Researcher: The target is an alphaproteobacterial 2-iminobutanoate/2-iminopropanoate deaminase: MLIRRNPETVAAPPNGRYSHSVETPENSRWLHIAGQVGIKPDGTIPNTIEEQDDQVWKNTMLVLENAGFGPDDIVKMTIYSTDPNCIDSHMENRKKYLNEGKMPATTWLNISSLATPALLIEMEAVAAKKV

The starting antibody Fv is: VH: QVQLQQSDAELVKPGASVKISCKASGYTFTEYAMHWAKQKPEQGLEWIGYIFPDDGYTKYNEKFKGKATLTADKSSSTAYMQLNSLTSEDSAVYFCKRVPEDHWGQGTTLTVSS VL: DIQMTQSPASLSVSVGETVTITCRASENIDDDLAWYQQKQGKSPQLLVYAASKLADGVPSRFSGSGSGTQYSLKINSLQSEDFGSYYCQHNEMLPLTFGGGTRLEIK

A model of the two together, with the target as the first chain:
């Protein structure tokens, strides 16, 4: 079971939308998830960052499922966004995919571009579960 | 205007191979995936796969792996689908389609006859 | 693979009637569904994407609805040019399967 901590000596994550730390149990198996981008199954890229964000989550969930992991096993996420104004909508949207009280450690970065201009958001993750 | 011009109808014998072309114009060929679909008379449509012409990346419907091979020639803005080891079950109309937006080729009829 | 079950397989109707065609997915497709119209001897044409959004140039008598596993295409006040075949297709995961089609014939 992952141990999620928000020490009182550090300002609380706004609305509990992430954890300051996530500790893994002994004898864990690990899954390193490459950055997922908002490309739909037919190879198209939606025009809005909100649509791409949702697709990024769907793609991440499929990668987890393929390896026998679930959303509660996510330890750390790093999100790369080209739109500094979308962090609140992303954090709200993650509630569709993640369980309350089980939020991963999270880093949000505003960047100038991703691999192509059409890509607006990318998310990489690390997951762990006891063997 | 986006146009997808497919090669002419083919009549071939069982066991042969065929290569169907889809020539694109009116857009930047390398920026969009090219999809292929099969339609038999009285049966619906089946998705075959797609190719990204920029790097040649492909995805296939598992049913068509080994049957279909998708390629693209960037210099001529032409996508190709090769169908191998033809049988009567391969007789169909084949379409190319660019996504997003609704742009289909006119279809290529393949008849496999002994 | 996600299976798409489309009904009815065929339908005979008169001009001016209202028609509903349904498409059931074997699992949730989260509104990642398109509807196509295909007239005899022609390529398919997109009518609806994202379950309910009309493609450019599609008359407002067409509408898509549904969620989860159940989706519908409705044609209000059917016109003579609306006869042909209709297909749904999902875009939730590969392979991108189509429904079996609905042939809409003049009565």
């Amino acid at each position: 079971m992952l141990i999620r901590r928000n020490p009182e000596t550090v300002a609380a994550p706004p609305n509990g939308r992430y954890s300051h730390s996530v500790e893994t149990p002994e004898n864990s198996r690990w899954l390193h998830i490459a950055g997922q981008v908002g490309i739909k199954p037919d190879g198209t890229i939606p025009n809005t960052i909100e649509e791409q964000d949702d697709q990024v989550w769907k793609n991440t969930m499929l990668v987890l499922e393929n390896a026998g992991f679930g959303p509660d096993d996510i330890v750390k996420m790093t999100i790369y966004s080209t739109d500094p104004n979308c962090i609140d909508s992303h954090m709200e949207n993650r509630k569709k995919y993640l369980n309350e009280g089980k939020m991963p450690a999270t880093t949000w970065l505003n960047i100038s571009s991703l691999a192509t201009p059409a890509l607006l958001i990318e998310m990489e993750a690390v997951a762990a579960k006891k063997v | 205007q986006v146009q997808l011009q497919q090669s002419d109808a083919e009549l071939v014998k069982p066991g042969a191979s065929v290569k169907i072309s889809c020539k694109a114009s009116g857009y930047t060929f390398t920026e969009y995936a090219m999809h292929w679909a099969k339609q038999k008379p009285e049966q619906g449509l089946e998705w075959i796969g797609y190719i990204f012409p920029d790097d040649g990346y492909t995805k296939y419907n598992e049913k068509f792996k080994g049957k279909a091979t998708l390629t693209a020639d960037k210099s001529s803005s032409t996508a190709y689908m090769q169908l191998n080891s033809l049988t009567s079950e391969d007789s169909a109309v084949y379409f190319c389609k660019r996504v997003p937006e609704d742009h289909w080729g006119q279809g290529t009829t393949l008849t496999v006859s002994s | 693979d996600i299976q798409m079950t489309q009904s009815p397989a065929s339908l005979s109707v008169s001009v001016g009637e209202t028609v509903t065609i349904t498409c059931r997915a074997s699992e949730n497709i989260d509104d990642d569904l398109a509807w196509y119209q295909q007239k005899q001897g022609k390529s398919p044409q997109l009518l609806v994407y994202a379950a309910s959004k009309l493609a450019d140039g599609v008359p407002s008598r067409f509408s898509g609805s549904g969620s989860g596993t159940q989706y519908s295409l409705k044609i209000n006040s059917l016109q003579s040019e609306d006869f042909g075949s209709y297909y749904c297709q999902h875009n939730e995961m590969l392979p991108l399967t189509f429904g079996g089609g609905t042939r809409l014939e003049i009565k």

How does it sit?

Modeller: All structures and binding effects here are computed, not measured. Numbering runs sequentially along each chain; H: and L: mark the heavy and light chains, and unprefixed residues are the target's.

The Fv cradles the loop from K40 to T44. H:H35 and L:N91 hydrogen-bond to D42, with H:Y50 and L:L96 alongside. On a neighbouring helix, K58 forms salt bridges with L:D30, L:D32 and L:E92. This design is our reference until a step improves on it.

Researcher: Does the L:L96→F variant hold onto the target as well as before?

Modeller: No, it is predicted to hold on far less well. This CDR-L3 leucine rests against D42, and phenylalanine yields no reliable pose. The ring probably crowds the loop.

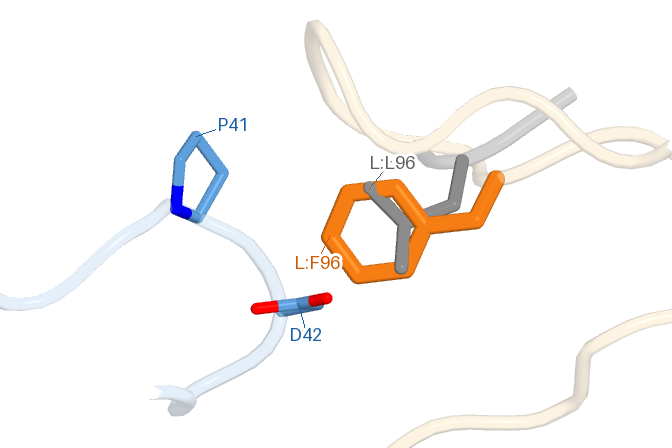
L:L96→F near P41 and D42, with the old side chain gray, the new one orange and target residues blue. In every panel, a dashed line is a polar contact in that particular model; the text counts only contacts that most of the models share.

Researcher: Does H:Y50→F, in CDR-H2, push affinity up or down?

Modeller: Neither, in the prediction. Both rings lie against D42, so the hydroxyl seems to add little. The reference keeps tyrosine.

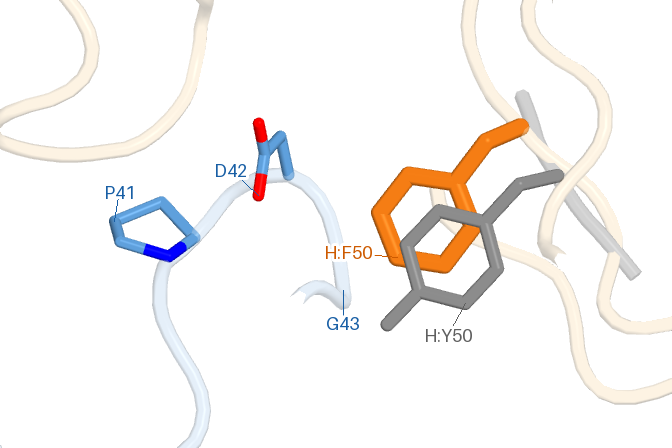
H:Y50→F beside P41, D42 and G43.

Researcher: Would H:P100→F bind better or worse than the reference?

Modeller: Worse, computationally. The CDR-H3 proline touches T44, while the variant cannot be placed with confidence. Proline's compactness or its restraint on the backbone may matter.

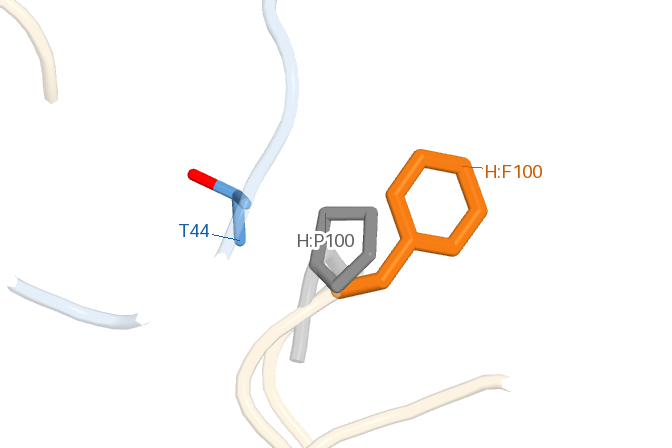
H:P100→F with T44.

Researcher: Tell me what L:D32→E does to affinity.

Modeller: It raises predicted affinity, so this becomes the reference. The CDR-L1 aspartate pairs with both K40 and K58; glutamate keeps only the K40 bridge, while L:E92 gains packing against K58. The longer side chain may meet K40 more comfortably, though the contacts leave the gain partly unexplained.

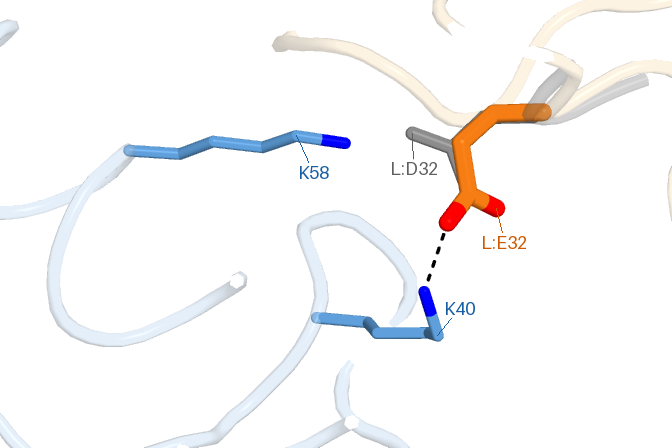
L:D32→E with K40 and K58.

Researcher: Does H:V99→I make the association less stable?

Modeller: No, modelled stability is about the same. Valine in CDR-H3 contacts T44, and isoleucine reaches D42 too, without evident benefit. Valine stays.

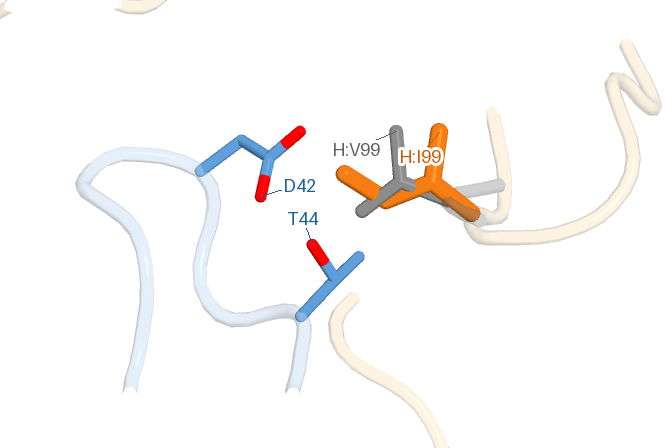
H:V99→I near D42 and T44.

Researcher: With H:H35→Y, is the target held as well as before?

Modeller: No, the predicted hold is far weaker. The CDR-H1 histidine sits against D42 and hydrogen-bonds to its backbone; with tyrosine, no dependable pose emerges. The longer side chain probably cannot make that bond in the space available.

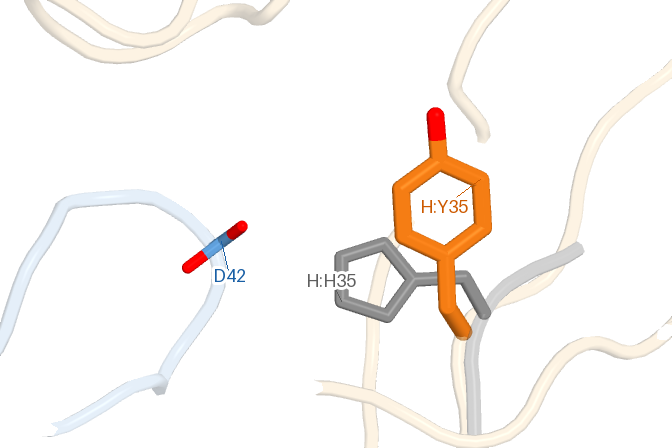
H:H35→Y with D42.

Researcher: I'd welcome your opinion on whether L:E92→R moves affinity up or down.

Modeller: Up, by prediction, and the reference takes it. Arginine gives up this CDR-L3 position's salt bridge to K58 but still lies along the lysine. Meanwhile L:E32 regains its K58 bridge, L:D30 adds a backbone hydrogen bond to K58, and L:K53 pairs with E51. Removing one of several clustered acids may let the rest settle better.

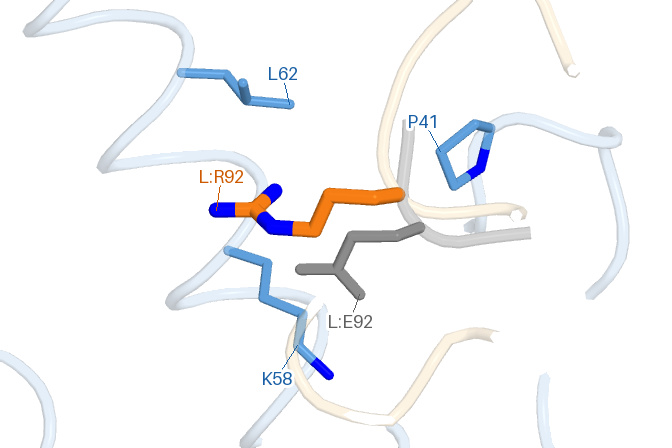
L:E92→R among P41, K58 and L62.

Researcher: Would L:L94→R bind better or worse?

Modeller: Far worse than the reference, as modelled. The CDR-L3 leucine makes a nonpolar contact with P41, and arginine leaves the pose uncertain. A long, charged side chain is probably a poor partner for that proline ring.

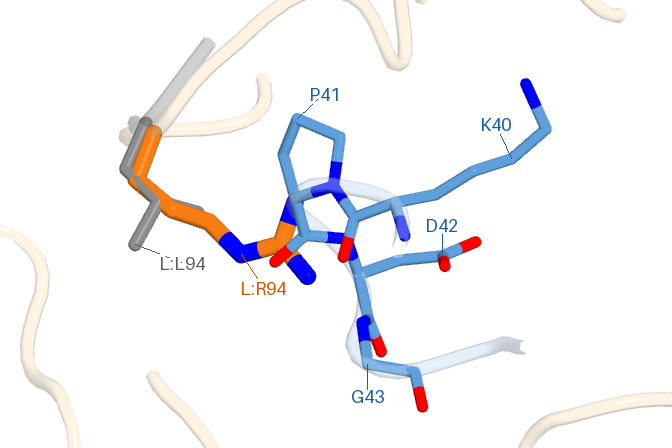
L:L94→R laid onto the earlier design's pose, with K40, P41, D42 and G43.

Researcher: What does H:A33→I do to affinity?

Modeller: It raises computed affinity and joins the reference. The CDR-H1 alanine only grazes D42, whereas isoleucine settles against G43, which H:Y50 now touches too. Glycine has no side chain, so the added bulk plausibly fills a gap over its backbone.

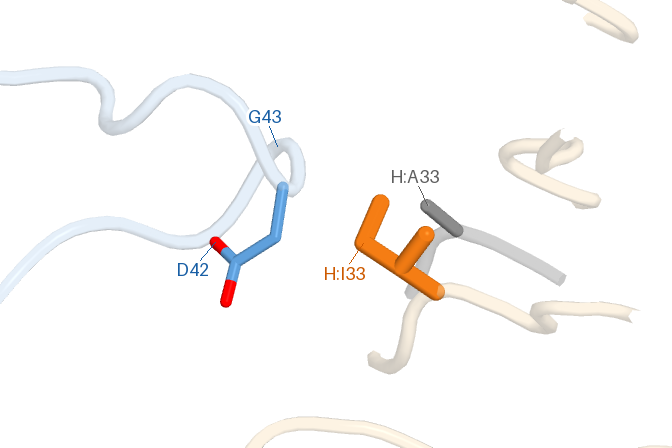
H:A33→I beside D42 and G43.

Researcher: Does L:D30→L destabilize the complex?

Modeller: No, the association is predicted to become more stable, making this the reference. The CDR-L1 aspartate bridges to K58 and K96 and hydrogen-bonds to Y97, but also lies near the negative D54. Leucine drops all of these while keeping the packing and backbone hydrogen bond with K58, and L:R92 gains a bond to the K58 backbone. Relief from repulsion, together with that new bond, may outweigh the losses.

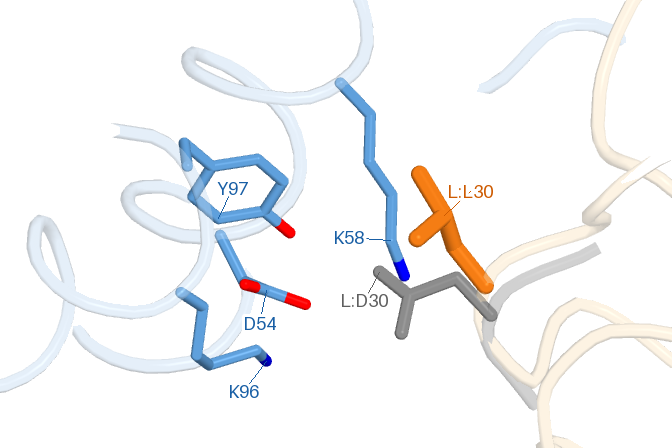
L:D30→L with D54, K58, K96 and Y97.

Researcher: On this reference, does H:Y50→F hold on as well as before?

Modeller: Yes, about as well in the prediction. Tyrosine now touches D42 and G43, and phenylalanine only D42, so both the hydroxyl and that extra contact look dispensable. Tyrosine is retained.

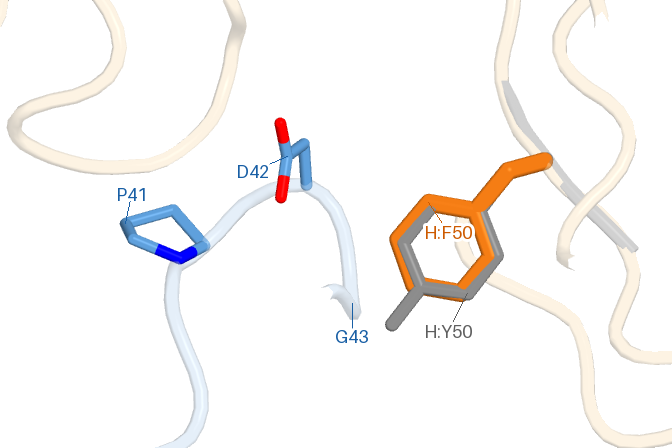
H:Y50→F with P41, D42 and G43.

Researcher: Does L:M93→K send affinity up or down?

Modeller: Neither direction, the prediction suggests. Methionine in CDR-L3 leans on L62, and lysine does likewise, presumably through its hydrocarbon stem. The reference is unchanged.

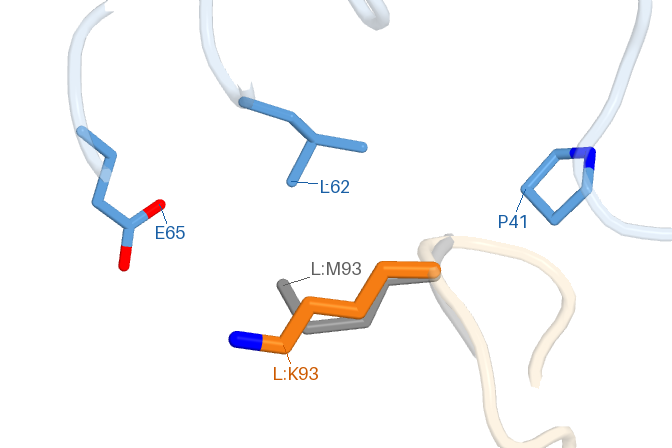
L:M93→K near P41, L62 and E65.

Researcher: Would L:R92→L bind better or worse than the reference?

Modeller: Far worse, by computation. Arginine lies across K58 and L62 and hydrogen-bonds to the K58 backbone; leucine merely brushes P41 and L62. It seems to lack the necessary reach and polar tip, so arginine remains.

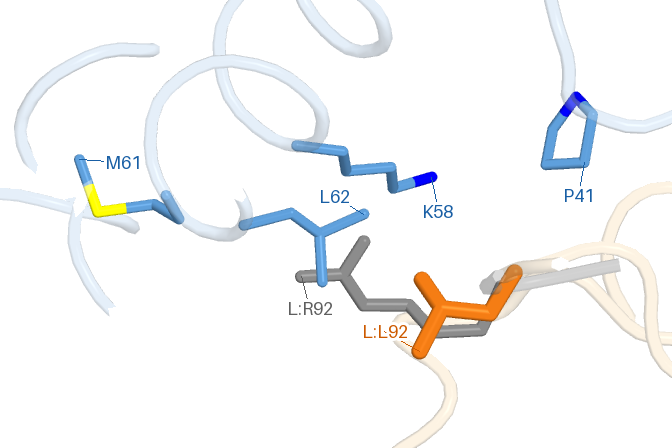
L:R92→L among P41, K58, M61 and L62.

Researcher: Tell me how H:I33→Y affects affinity.

Modeller: It lowers predicted affinity. Both residues contact G43, so the contacts don't explain the drop. Since isoleucine also beats alanine, the site may suit an intermediate size.

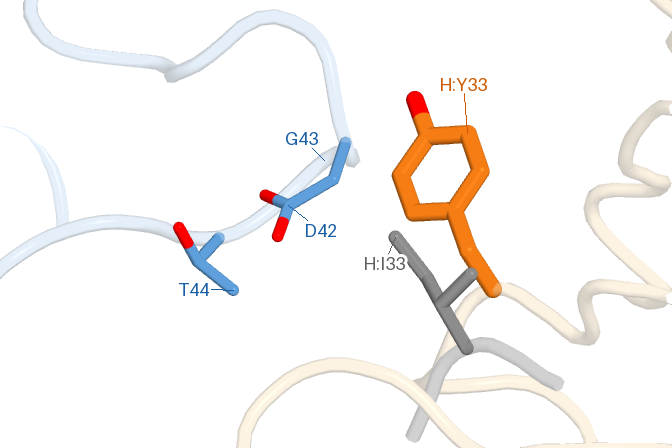
H:I33→Y with D42, G43 and T44.

Researcher: Which design is best overall?

Modeller: The one carrying H:A33→I, L:D30→L, L:D32→E and L:E92→R. It is predicted to bind far better than the start, with a confidently modelled interface: VH: QVQLQQSDAELVKPGASVKISCKASGYTFTEYIMHWAKQKPEQGLEWIGYIFPDDGYTKYNEKFKGKATLTADKSSSTAYMQLNSLTSEDSAVYFCKRVPEDHWGQGTTLTVSS VL: DIQMTQSPASLSVSVGETVTITCRASENILDELAWYQQKQGKSPQLLVYAASKLADGVPSRFSGSGSGTQYSLKINSLQSEDFGSYYCQHNRMLPLTFGGGTRLEIK

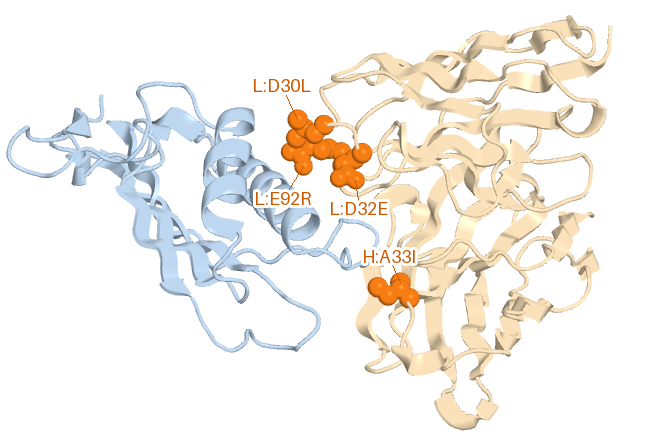
The whole final complex, with the target pale blue, the binder pale orange and side chains differing from the start as orange spheres.

Researcher: So what does this target want from a binder?

Modeller: Around its loop, the predictions favor a close fit: H:H35 and L:N91 hydrogen-bonding to D42, leucines at L:94 and L:96 against P41 and D42, H:P100 against T44, and a medium-sized aliphatic residue at H:33 over G43. H:50 accepts either aromatic tried, H:99 valine or isoleucine, and L:93 methionine or lysine.

Around K58, they favor one well-placed acid, L:E32, shared with K40. Leucine at L:30 and a long, hydrogen-bonding arginine at L:92 flank it, while L:K53 pairs with E51.

They argue against the larger aromatics tried at H:33, H:35, H:100 and L:96, arginine facing P41 from L:94, an acid near D54, and a short nonpolar side chain at L:92.